# Designing a nanobody against a DksA/TraR zinc finger protein

The target was a zinc finger DksA/TraR C4-type domain-containing protein: MDGTTSLNDGRLRGQDLDAPERGAHGHEASRPAAGDLTREQIEELTALLLERRRGDQAEAERLAESLGIVLSARSDATADDEHDPEGPTLSSEWSRLQALRGETSDDIRAVDAALDRIRQGTYGACARCGSPIGVDRLRARPTAELCIGCALVVDS

The starting nanobody, numbered sequentially rather than by an antibody scheme, was: QVQLQESGGGSVQAGGSLRLSCVASGSGFSIILIDWYRQAPGKQRELVAGILSNGNTDYGDFVKGRFTISRDNAKNTVYLQMDSLKPEDTAVYYCAAEGLPRSPPLETYWGHGTQVTVSS

All structures, and all gains or losses in binding, were computed rather than measured.

1. The first trial made L33→S in CDR1 and N56→Y in CDR2, and predicted affinity decreased. Binder L33 had rested against target L50, and binder N56 had formed a hydrogen bond with target E51. The variant bound in a different orientation, with the serine just grazing target R39 and the tyrosine lying against target A29, T38 and R39. Losing a hydrophobic contact and a polar one together may have loosened the original placement. The starting design remained the parent sequence, the best so far and the basis for the next trial.

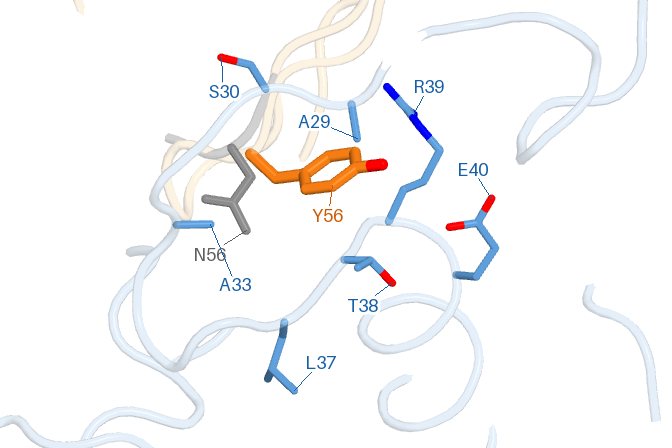
N56→Y near target A29, T38 and R39, with the old binder overlaid on the new pose, the old side chain gray, the new one orange and target residues blue. Each close-up shows one of several predicted models, with close polar atoms joined by dashes; the description keeps to bonds found in a majority of the models.

2. With I32→N in CDR1 and E98→D and T108→K in CDR3, the variant was far inferior by the score. In the parent sequence, I32 lay across target E43, T46, A47 and L50 on one face of a helix. Binder E98 touched target L12 and L50, while T108 only brushed target L12 and L17. The variant could not be placed reliably. Putting a polar amide on that partly hydrophobic face was a plausible cause, although it was not tested alone.

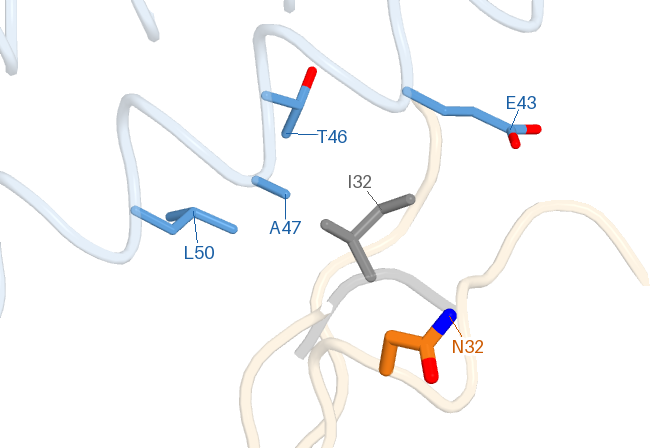
I32→N, overlaid on the earlier pose, beside target E43, T46, A47 and L50.

3. The CDR3 replacements E98→D, L100→V and P101→S were together expected to enhance affinity. The shorter D98 kept target L50 but let go of L12. V100 retained the backbone hydrogen bond to target R39 and the contacts with I42 and E43, and added T46. S101, like the proline, hardly met target R39. As the binder shifted, its G28 gained a backbone hydrogen bond to target R39 and its L106 reached target I118. The more compact side chains may have let the loop settle better against the helices. All three replacements entered the parent sequence.

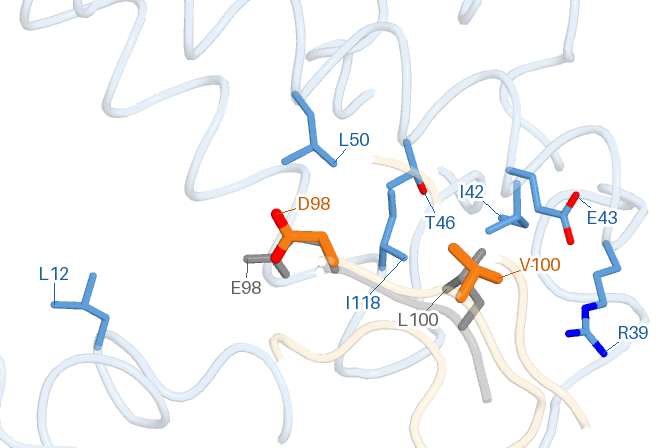
L100→V and E98→D among target L12, R39, I42, E43, T46, L50 and I118.

4. Pairing S30→D with S101→A decreased predicted affinity sharply and left no dependable model of the complex. Binder S30 had sat against target E43 and hydrogen-bonded to it, whereas S101 had only skimmed target R39. Aspartate cannot donate a hydrogen bond as serine does, and it would bring a negative charge next to the glutamate, so it seemed the likelier source of the loss.

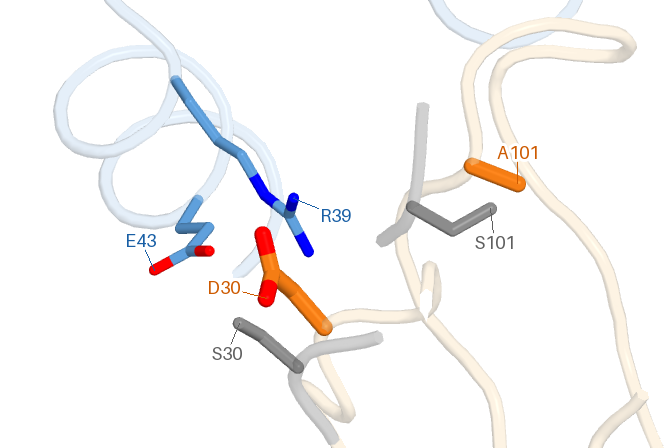
S30→D and S101→A, overlaid on the earlier pose, with target R39 and E43.

5. The variant carrying S30→Y and D98→M was far inferior to the parent sequence by the score, and its position on the target was uncertain. Tyrosine keeps a hydroxyl but holds it at the end of a large ring, probably too far out to copy the serine's bond to target E43. Methionine might in principle suit target L50, which binder D98 had touched, but its effect could not be separated.

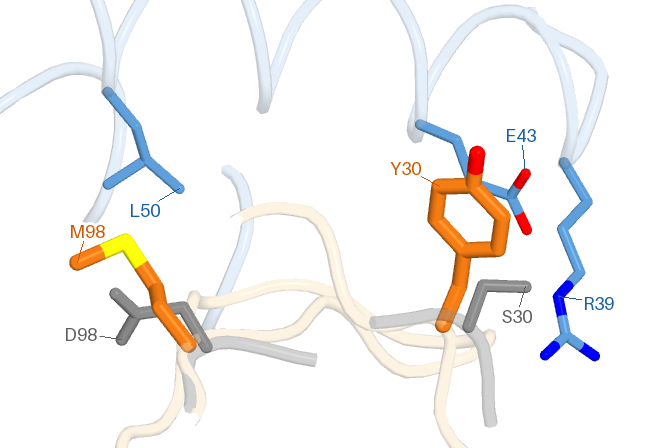
S30→Y and D98→M in the earlier pose, near target R39, E43 and L50.

6. After R102→K and L106→E in CDR3, predicted affinity decreased. Binder R102 had lacked a steady partner, and the lysine now met target R39. Binder L106, however, had spanned target T46, I118 and R119, and the glutamate kept only R119. The pose moved, costing the bond from binder G28 to target R39 and the contact of binder D98 with target L50. This patch apparently favored a hydrophobic side chain over an acid, despite the nearby arginine.

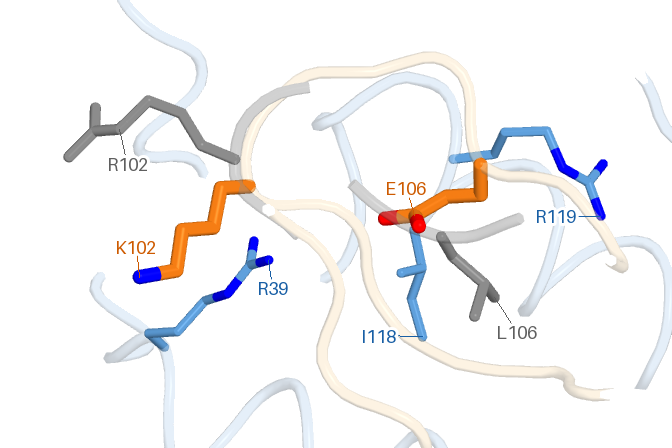
L106→E and R102→K with target R39, I118 and R119, the old binder overlaid on the new pose.

7. G28→E and D35→G, both in CDR1, were expected to reduce affinity greatly. Binder G28 had bonded to target R39 through its backbone, and binder D35 had formed a salt bridge with target R54. No convincing complex emerged. Glycine at 35 could not supply that salt bridge, and adding a side chain at 28 may have disturbed a backbone shape that glycine allowed.

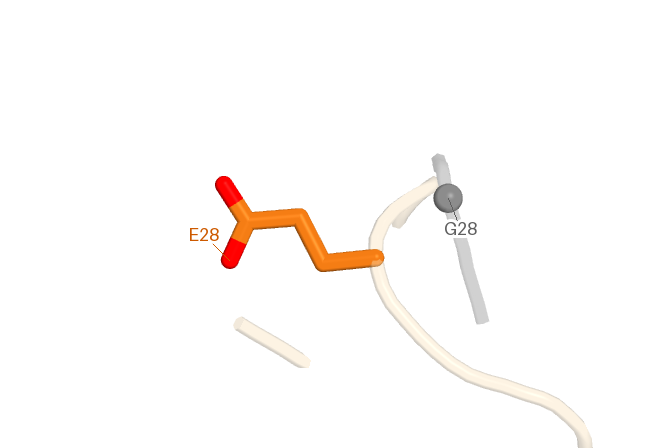
G28→E in the earlier pose, with no target residue near enough to be drawn.

8. This trial combined D35→I with L52→I, and predicted affinity fell steeply. Isoleucine at 35 offered no charge to pair with target R54. At 52, where leucine had leaned on target E51, the replacement moved the side chain's branch closer to the backbone. The missing salt bridge was the more obvious explanation, but without a trustworthy pose, a poor fit at 52 could not be excluded.

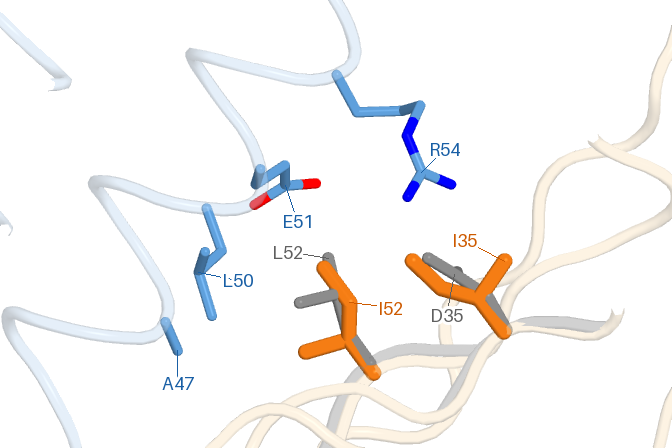
L52→I and D35→I, overlaid on the earlier pose, beside target A47, L50, E51 and R54.

9. S30→Y, D35→N and S53→T gave a design that was far inferior by the score and had no clear binding mode. Binder S53 had made only glancing contact with target A47, but the other two positions had held target E43 and R54. Asparagine is about the size of aspartate and lacks its charge, so the result was consistent with a need for an acid at 35. The bulky tyrosine at 30 could equally have been responsible.

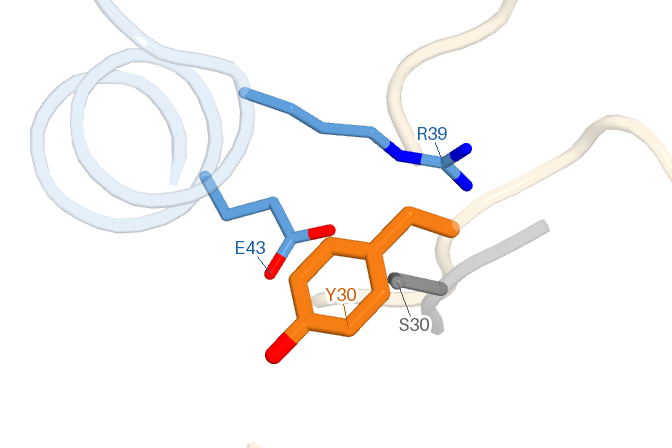
S30→Y in the earlier pose, next to target R39 and E43.

10. With I32→T, D35→E and P105→G, predicted affinity decreased greatly, and the binder could not be positioned with confidence. Threonine offered less hydrophobic surface to the target helix around T46, A47 and L50. Glutamate kept the charge facing target R54, but its extra length may have misplaced it. Binder P105 had merely brushed target I118, R119 and G121, though glycine there could have made CDR3 too flexible.

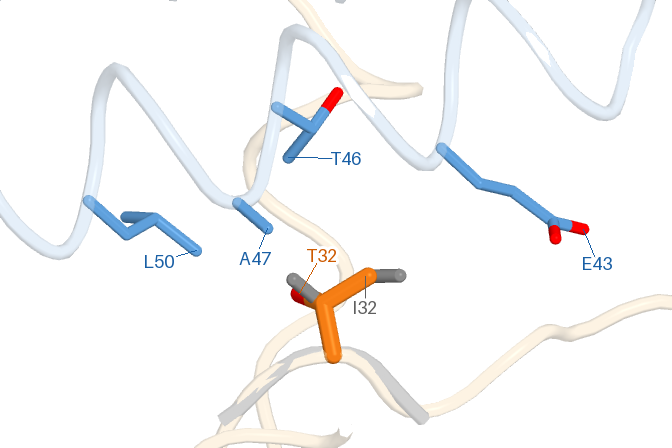
I32→T, overlaid on the earlier pose, against target E43, T46, A47 and L50.

11. The replacements S30→H, G50→R and D58→S were expected to reduce affinity severely. Binder G50 had been at the fringe of target R54, while binder D58 both lay against that arginine and formed a salt bridge with it. No reliable structure showed what followed. Arginine at 50 may have crowded and repelled target R54, serine at 58 offered it less surface, and histidine at 30 may have been too large beside target E43.

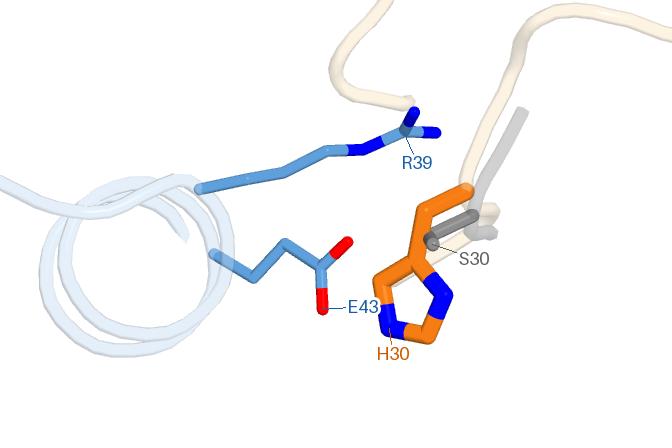
S30→H in the earlier pose, with target R39 and E43.

12. D58→G together with D98→Y proved far inferior by the score, with the arrangement of the complex unresolved. Glycine removed the whole side chain that had met target R54, while tyrosine put a large ring where a short aspartate had touched target L50. A gap at the first site, crowding at the second, or both could have accounted for the loss.

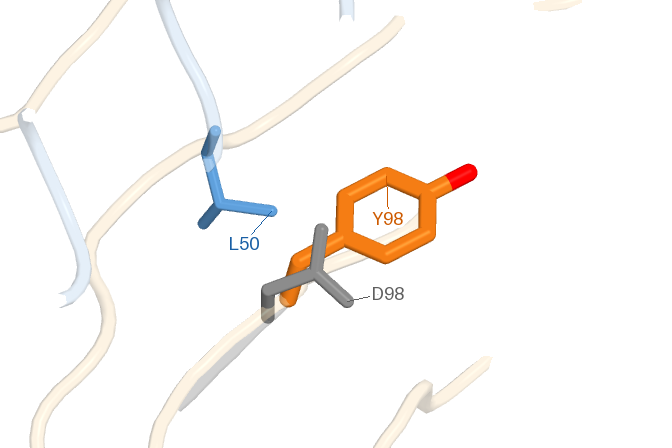
D98→Y, overlaid on the earlier pose, beside target L50.

13. When L33→F was combined with N56→H, predicted affinity dropped sharply and no credible pose was found. Phenylalanine remained hydrophobic, like the leucine that had contacted target L50, and histidine could in principle hydrogen-bond to target E51 as the asparagine had. Together with trial 1, this suggested that size and shape mattered at one or both positions, and that similar chemistry was not enough.

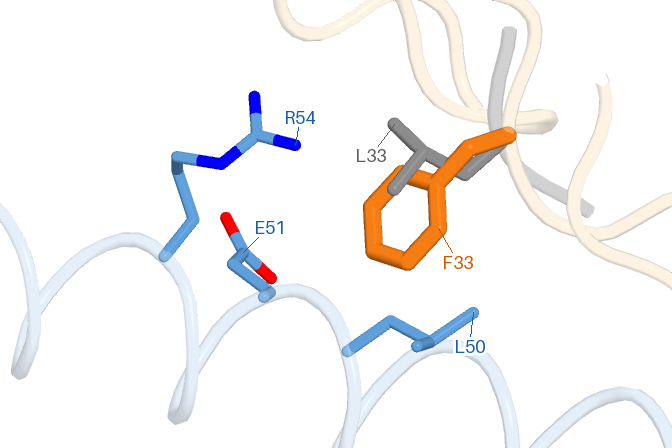
L33→F in the earlier pose, near target L50, E51 and R54.

14. G28→Q, L33→I and P105→F were expected to reduce affinity by a wide margin. The variant had no well-defined place on the target, and each replacement offered a possible reason. Glutamine could have altered the backbone that bonded to target R39, and isoleucine could have fitted target L50 less well. Phenylalanine exchanged proline's rigidity for bulk at a position that had scarcely touched target I118, R119 and G121.

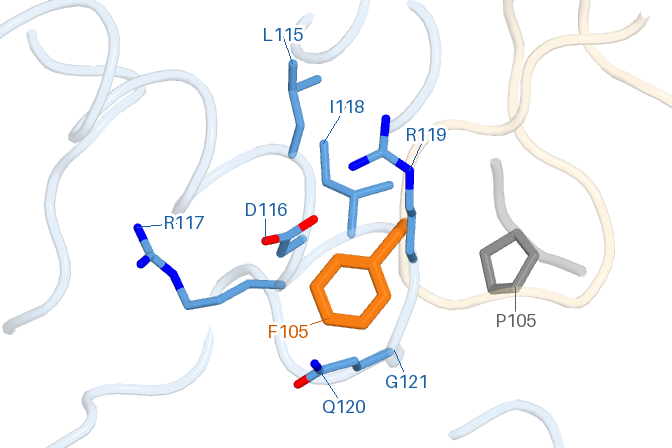
P105→F, overlaid on the earlier pose, alongside target L115 through G121.

15. With D58→F in CDR2 and R102→P in CDR3, predicted affinity increased. F58 gave up the salt bridge to target R54 but still lay against that residue, and aromatic rings often pair well with arginine's flat, charged end. P102 lightly touched target R39, where the old side chain had no lasting contact, and it may have stiffened the loop. Neither could take sole credit, but an acid at 58 was evidently dispensable here, so any cost at that position in trials 11 and 12 may have come from leaving target R54 without a substitute partner. Both replacements joined the parent sequence.

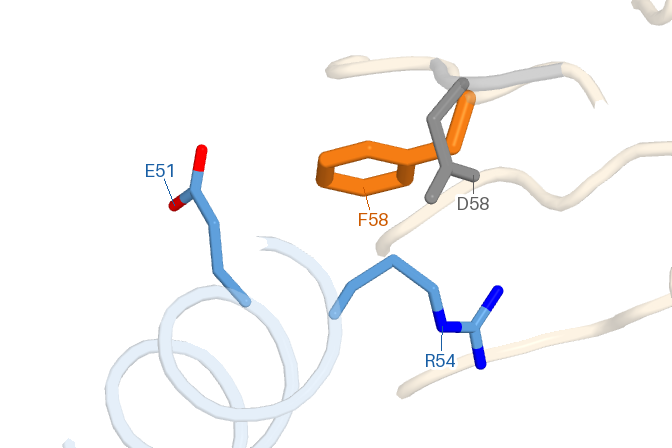
D58→F beside target E51 and R54, with the old binder overlaid on the new pose.

16. V100→L, which restored the starting residue, and T108→S gave a variant inferior by the score. The leucine kept the backbone bond to target R39 and the contacts with I42 and E43, but lost T46. Position 108 had no steady contact before or after. The binder shifted and its G28 lost the bond to target R39, although its D61 also moved away from the like charge of target E61. The changes at target T46 and R39 reversed those of trial 3, suggesting that valine seated the loop better.

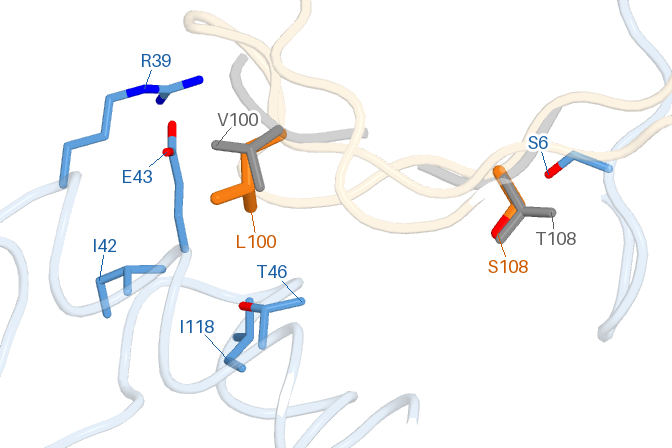
V100→L and T108→S with target R39, I42, E43 and T46, the old binder overlaid on the new pose.

17. Following F29→D, S53→R and L106→A, predicted affinity decreased steeply, and the complex could not be modelled reliably. Binder F29 and S53 had only grazed target R39 and A47, respectively, whereas L106 had bridged target T46, I118 and R119. Alanine was probably too short to do the same, in keeping with trial 6. The new charges at 29 and 53 might also have disrupted their loops.

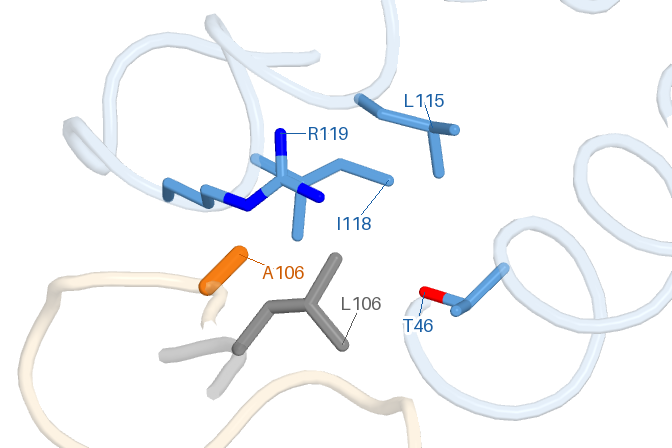
L106→A in the earlier pose, among target T46, L115, I118 and R119.

18. The CDR3 replacements G99→V and S103→D made a design superior by the score. Neither position had a persistent target contact before or after. The pose adjusted so that binder P102 now pressed against target R39, while binder S30 and the backbone of V100 lost their hydrogen bonds to that arginine. The contacts did not explain the gain, though a change in the loop's preferred shape was possible. Both replacements were kept.

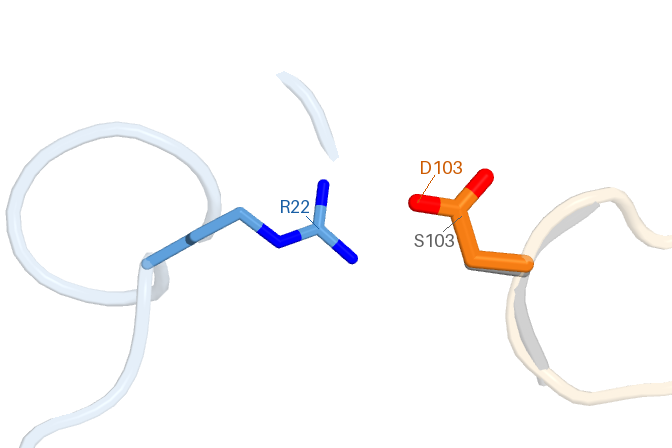
S103→D near target R22, with the old binder overlaid on the new pose.

The design from trial 18 was the best overall, far superior to the start by the score and with a confidently predicted interface. It carried D58→F, E98→D, G99→V, L100→V, P101→S, R102→P and S103→D.

Its sequence was: QVQLQESGGGSVQAGGSLRLSCVASGSGFSIILIDWYRQAPGKQRELVAGILSNGNTFYGDFVKGRFTISRDNAKNTVYLQMDSLKPEDTAVYYCAADVVSPDPPLETYWGHGTQVTVSS

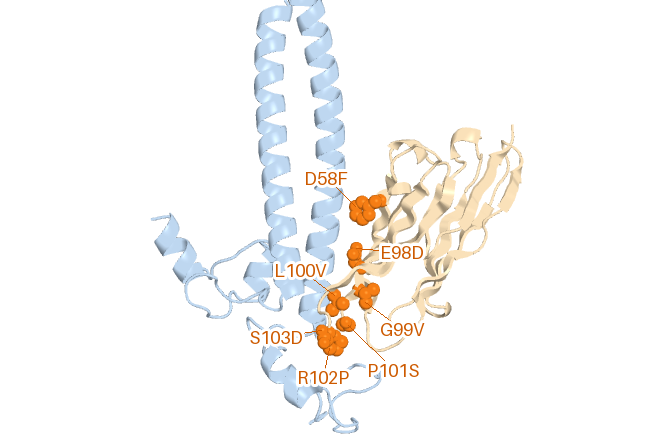
The whole final complex, with the target pale blue, the binder pale orange and side chains that differ from the start as orange spheres.

The predictions favored a binder that followed the target helix from R39 to R54 with closely fitted side chains. The hydrophobic contacts came from binder I32 across target E43, T46, A47 and L50, binder L33 on target L50, and a compact V100 on target E43 and T46. Binder L106 linked target T46 to L115, I118 and R119, and a short D98 also met target L50.

Around these contacts, the favored binder had a glycine at 28 for a backbone bond to target R39, a proline at 102 against the same arginine, and a small hydrogen-bond donor, S30, at target E43. Binder L52 and N56 engaged target E51. Target R54 was best served by an acid at binder position 35, with nonpolar surface from L47 and an aromatic F58.

The predictions disfavored acidic or bulky residues at binder position 30, polar ones at 32, large ones at 98 and very small ones at 58. They also went against a short or acidic residue at 106, and against every replacement tried at 28, 33, 35 and 56. Because replacements always came in groups, these preferences remained inferences. The designs with higher predicted affinity all left CDR1 intact and reshaped CDR3 between positions 98 and 103.